Q: How does a binder hold a site that mixes exposed backbone, histidines and charged side chains with only a little hydrocarbon? The target is a bacterial 6-carboxy-5,6,7,8-tetrahydropterin synthase, and the design is a 90-residue minibinder.

Target: MFRITKQFHFSASHQLLRLADDHPCKRLHGHNYIVEIELAADALDENGFVRDYHDLAAFQRYVDETLDHRHLNDVFGHDAVTAEWLAKHFFDWCRERLPETSCVRVSETPKTWAEYRP

Starting binder: GKHRRKRFVFIVSGFEEKEVDKAIEIGLYLKEKYKLELAFLYQNEDGWALSLVIKKSLEDKLEEIKEEFEESLVRFLGKENAEIEFKPLR

Backbone model:
Amino acid sequence: MFRITKQFHFSASHQLLRLADDHPCKRLHGHNYIVEIELAADALDENGFVRDYHDLAAFQRYVDETLDHRHLNDVFGHDAVTAEWLAKHFFDWCRERLPETSCVRVSETPKTWAEYRP
Amino acid sequence: GKHRRKRFVFIVSGFEEKEVDKAIEIGLYLKEKYKLELAFLYQNEDGWALSLVIKKSLEDKLEEIKEEFEESLVRFLGKENAEIEFKPLR
Repeated sequence: MFRITKQFHFSASHQLLRLADDHPCKRLHGHNYIVEIELAADALDENGFVRDYHDLAAFQRYVDETLDHRHLNDVFGHDAVTAEWLAKHFFDWCRERLPETSCVRVSETPKTWAEYRP
Repeated sequence: GKHRRKRFVFIVSGFEEKEVDKAIEIGLYLKEKYKLELAFLYQNEDGWALSLVIKKSLEDKLEEIKEEFEESLVRFLGKENAEIEFKPLR
């Protein structure tokens, strides 16, 4: 099996649901996110690729236009936008467009990663 | 894709952990004063960063907002001559 990966970065805020909503500073919490998209195939195409990296340009635009420097609870209409939730969300987004999508990993801090691999 | 409205960001980085509460106060103050789209903090390898997200409709006030950010850094944290990064957003 062949695998390729590409990383994407954005900065965004989200609200911590376990804290009381009575203080405006709760909406000031954010992260510098790293997203790693993994594509996999058992065989290479006629050009020797799993998938042309250019085909990830749509994901780059999605990140830049809809996520970067935004409040993710508002973007997604969801109260628990965790790294785990994002990994699944990004997997579904990519899988719908790129059948080779095999795994997504999301980092909220340099030391911690969440992974979705079905 | 369709044309999207341009946004702008001011970023100050390098806040120490003990400065985070005051950086939050600066973010809240400026967000309310100028009705900013967003203000938030995040941690990176160099410490904490505060980002102020500014709508295109406030483009004419960018210099005013930057000056008030600089003044707030002095007032709340005693940080004179702080380096403020500016960039447009997509």

A: Polar groups shed water when buried, so a binder has to supply new partners as well as a matching shape. Every structure and verdict here comes from prediction, with no affinity measured.

Q: What does Y42A+P88G do?

A: It is predicted to boost binding and becomes the parent. On the binder's second strand, Y42 lies against target S11, G30, H31 and N32. Alanine touches only H31, but neighbouring binder Q43 gains a backbone hydrogen bond to target N32, perhaps because the strand can settle closer. Position 88 makes no lasting contact, though it may share the credit.

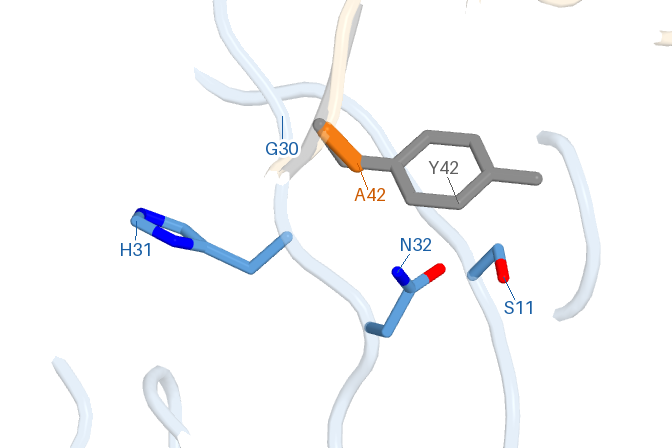
Y42A beside target S11, G30, H31 and N32, with the old side chain gray, the new orange and the target blue. These views use one predicted model apiece and draw its polar contacts as dashes; the text goes by what most predictions agree on, which may be fewer bonds.

Q: And R7H+F40Y?

A: Predicted affinity is lower than the parent's. On the first strand, histidine gives up arginine's hydrogen bonds to the backbone of target D68 and H69. Tyrosine, on the second, adds bonds to target S11 and H69, but binder Q43 loses its bond.

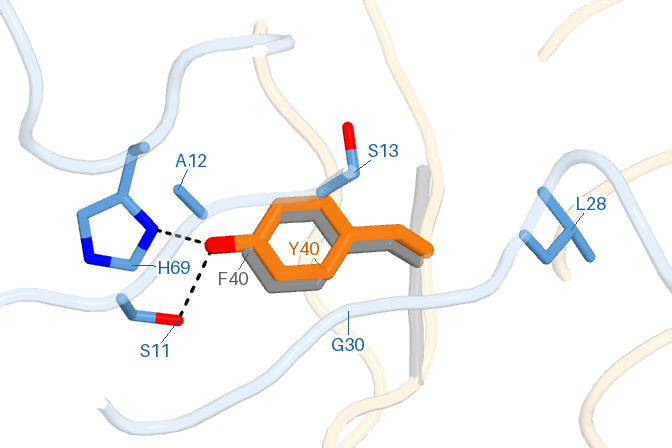
F40Y among target S11, A12, S13 and H69.

Q: How does R7N+R90Y fare?

A: This variant is expected to be a weaker binder. The short N7 lets go of target D68, H69 and R70. At the binder's tail, Y90 still rests on target D64 and E65 but cannot form a salt bridge. Binder E37 also loses its bridge to target R70.

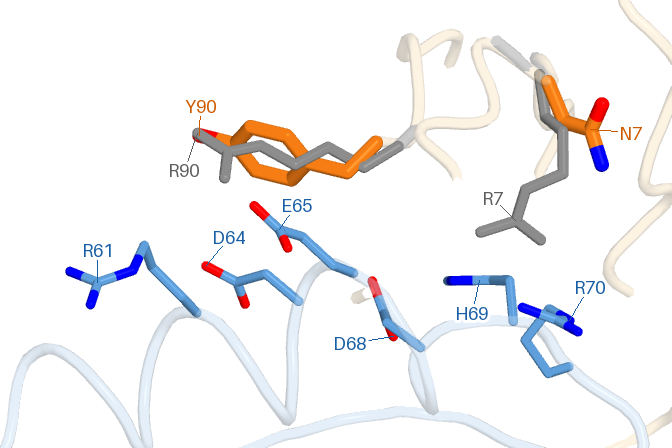
R7N and R90Y near target D64, E65, D68, H69 and R70.

Q: What about L41V+L89Y?

A: Predicted affinity is far lower. Binder L41, on the second strand, pairs backbone to backbone with target L28 and G30, while valine keeps only the G30 bond. On the fourth strand, Y89 trades packing on target H69 for hydrogen bonds to D68 and H69. Either change could be costly.

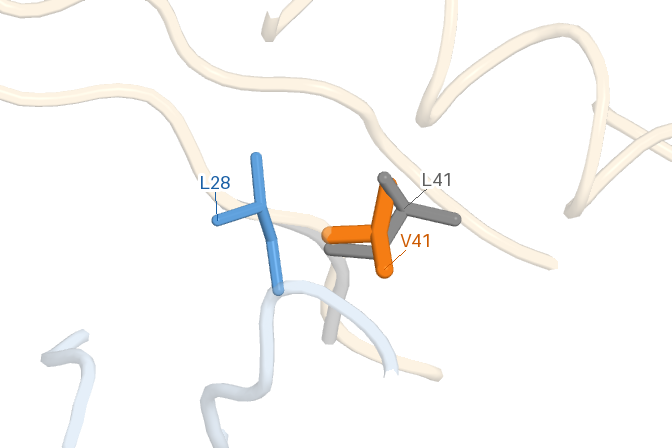
L41V beside target L28.

Q: And F40L+A42Y?

A: That is predicted to diminish binding sharply. Leucine loses the ring's contact with target L28. The restored tyrosine covers target G30 and N32 again, and binder Q43's hydrogen bond disappears, which suggests that bulk at 42 obstructs it.

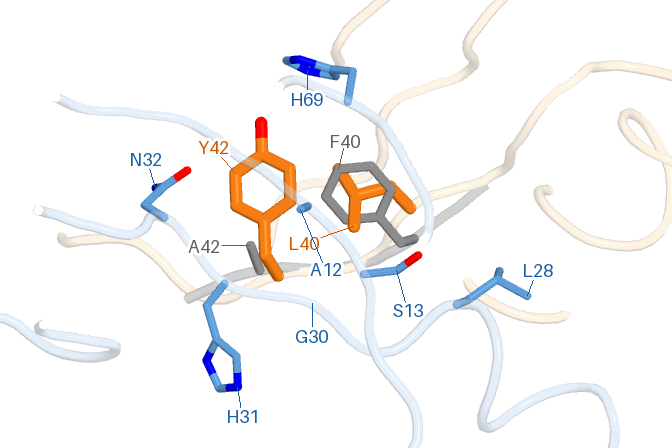
F40L and A42Y near target S13, L28, H31 and N32.

Q: What happens with I24Y+F40L?

A: It is expected to be a much weaker binder. In the first helix, I24 sits against target C25 and L28, whereas tyrosine lies on R27. Binder positions 28 and 40 also lose target L28, so uncovering that leucine is a plausible cause.

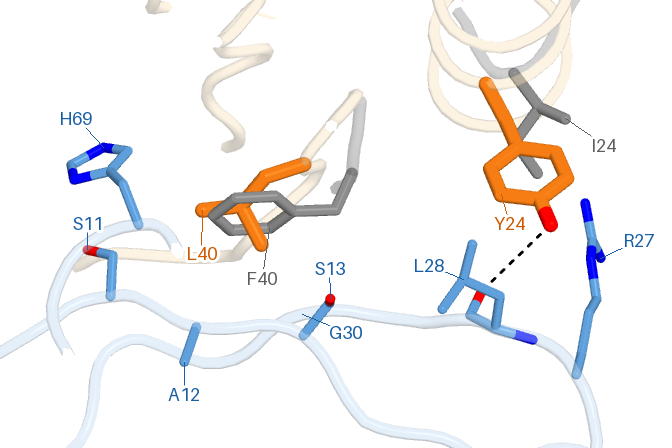
I24Y and F40L near target S13, R27, L28 and H69.

Q: How about L38F+L41I?

A: Predicted affinity is much lower. On the second strand, L38 contacts target S13, R70 and H71, and phenylalanine exchanges H71 for H69. Isoleucine at 41, like valine, drops the backbone bond to target L28.

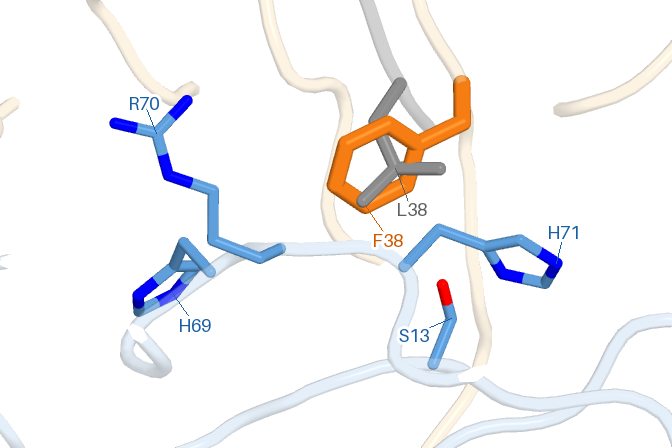
L38F among target S13, H69, R70 and H71.

Q: And L28V+R90Y?

A: Predicted binding is about the same, so the parent stays. Valine in the binder's helix still reaches target L28. Y90 keeps its packing on target D64 and E65 without the salt bridge, which points to R7N as the likelier culprit in R7N+R90Y.

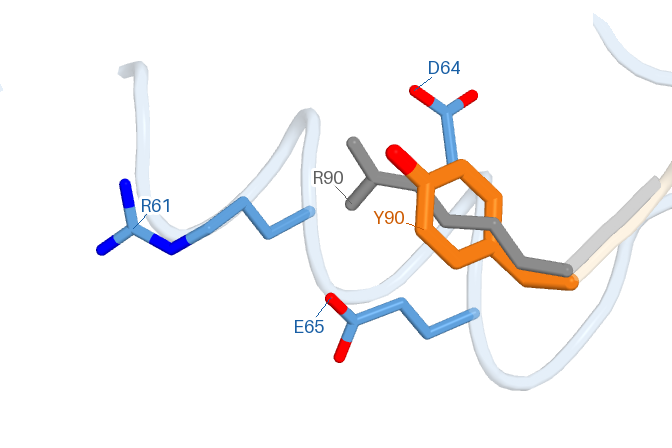
R90Y beside target R61, D64 and E65.

Q: What does I24L+L38V give?

A: It is predicted to diminish binding. L24 leaves target C25 and only grazes L28, while the shorter V38 scarcely reaches target S13, H69 and H71. Staying hydrophobic seems insufficient when the shape no longer fits.

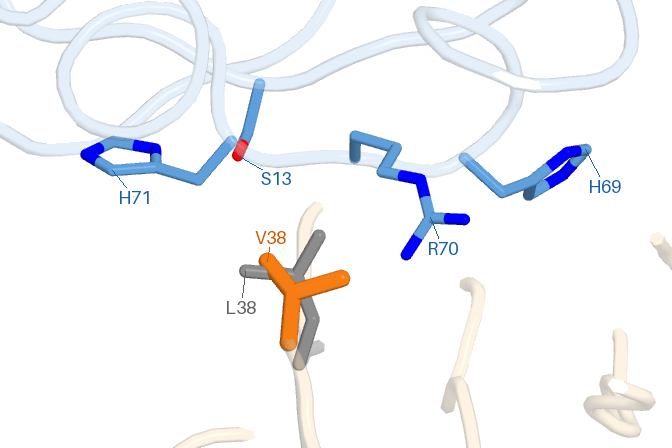
L38V near target S13, H69, R70 and H71.

Q: What about I24E+L38N?

A: Predicted affinity is higher, and this variant becomes the parent. E24 leaves target C25 but lies along R27 and L28, hydrogen bonding to their backbone. N38 replaces leucine's packing with hydrogen bonds to target S13 and the H69 backbone. Both appear to satisfy polar groups that hydrocarbon can only cover, though their contributions cannot be separated. Binder R7 loses its own bond to target H69.

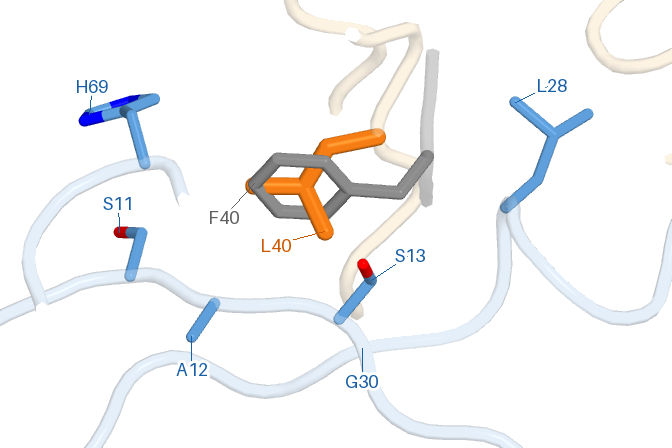
F40L among target S11, A12, S13, G30 and H69.

Q: Two variants precede I24E+L38N and are compared with the Y42A+P88G parent. How does F40L+R90V fare?

A: It is expected to be a weaker binder. L40 keeps target S11, A12 and S13 and picks up G30, but loses L28 and H69. Binder V9 also slips off target H69. V90 retains the tail's packing without its polar bonds.

Q: And F40N+L89T, on that same parent?

A: Predicted affinity is far lower. Both original side chains lean on target H69, and both replacements are smaller and polar. The variant has no reliable modelled placement, so lost hydrophobic packing is only an inference.

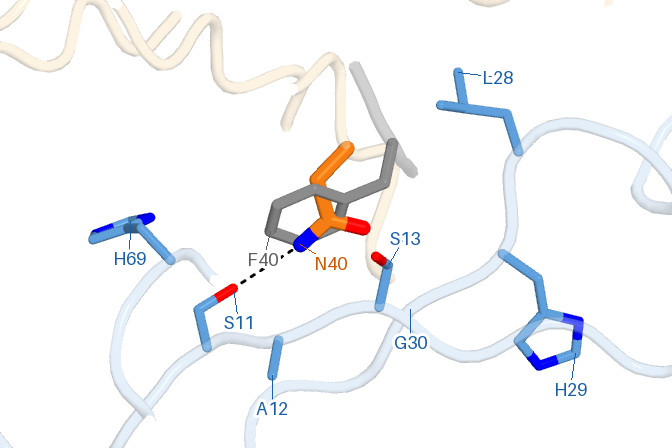
F40N near target S11, A12, S13, L28 and H69.

Q: Which design is carried forward at this point?

A: The one that adds I24E+L38N to Y42A+P88G.

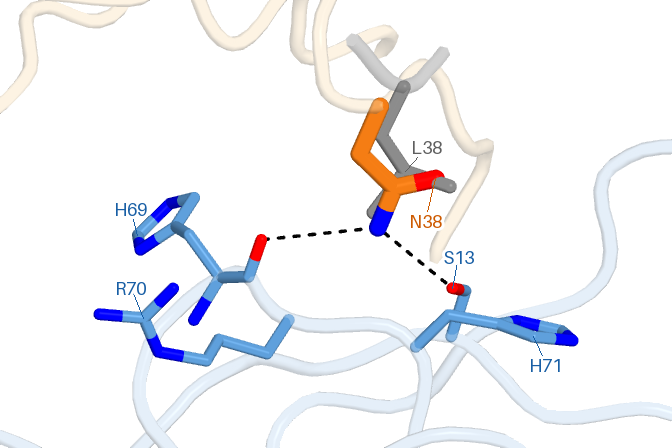
L38N among target S13, H69, R70 and H71.

Q: What does A23V+N44D do to it?

A: Predicted affinity is essentially unchanged, and the parent stays. Helix position 23 has no lasting target contact either way, and second-strand position 44 only brushes target N32, whether amide or acid.

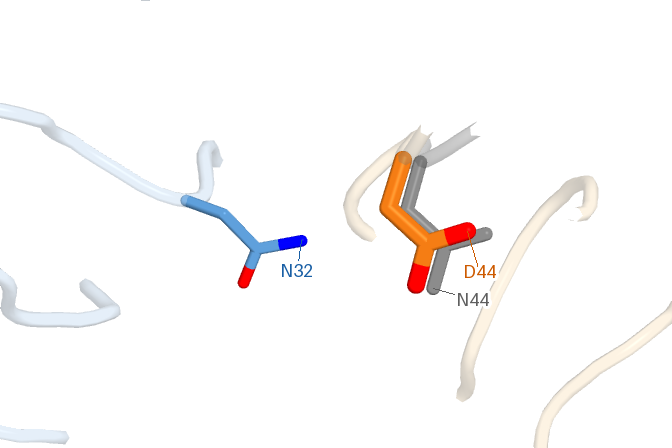
N44D beside target N32.

Q: And R5Y+L41I?

A: This is predicted to diminish binding greatly. Loop position 5 stays off the target. I41 loses its contact with target C25 and its backbone bond to L28, and binder E24 loses both hydrogen bonds. Valine and isoleucine branch right beside the backbone, which may hinder pairing here.

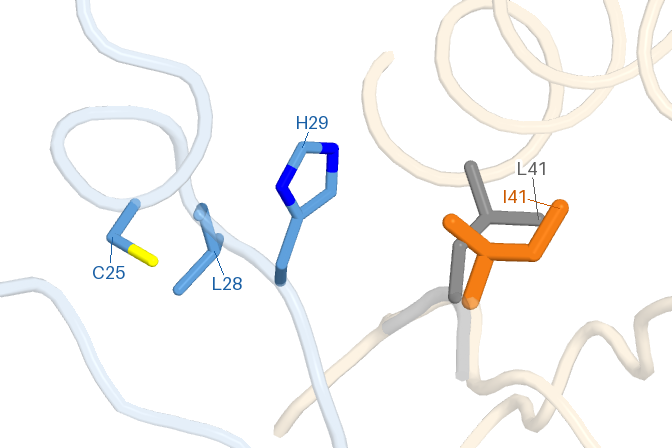
L41I near target C25, L28 and H29.

Q: How does V9A+L28I fare?

A: Predicted affinity is lower. First-strand V9 rests against target H69, which alanine hardly reaches. In the helix, I28 keeps target L28 but moves from R27 to K26. Thinner packing around the histidine may contribute.

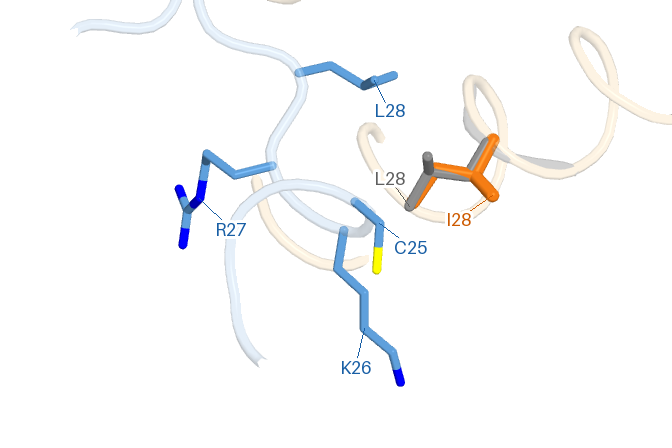
Binder L28I near target C25, K26, R27 and L28.

Q: What about L41F+R90M?

A: It is expected to bind about as well as the parent, which stays. F41 preserves the contact with target C25 and both backbone bonds, suggesting that branching matters more than size. M90 lies on target D64 and E65, as arginine does.

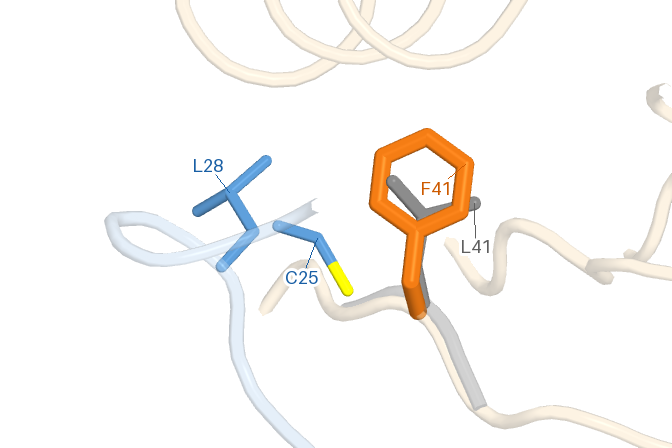
L41F beside target C25 and L28.

Q: Which design is best overall?

A: The one carrying I24E+L38N+Y42A+P88G. It is expected to be a far stronger binder than the start, and its interface is modelled with confidence.

Final binder: GKHRRKRFVFIVSGFEEKEVDKAEEIGLYLKEKYKLENAFLAQNEDGWALSLVIKKSLEDKLEEIKEEFEESLVRFLGKENAEIEFKGLR

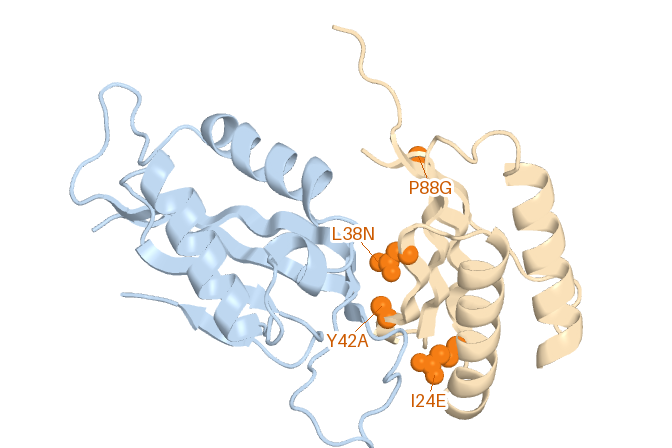
The final complex, with the target pale blue, the binder pale orange and side chains that differ from the start as orange spheres.

Q: What does this target want from a binder?

A: The predictions favor a second strand that pairs with the backbone of target L28 and G30, carrying leucine or phenylalanine at 41, phenylalanine at 40 and a small residue at 42. They favor binder E24 and N38 together as hydrogen-bond partners, R7 reaching the target's D68 backbone, and hydrophobic V9, V53 and L89 around target H69. Binder position 90 tolerates tyrosine or methionine.

They disfavor valine or isoleucine at 41, leucine, tyrosine or asparagine at 40, and shorter residues at 7 or 9. Because the changes come in pairs, the recurring patterns at 40 and 41 are the best supported.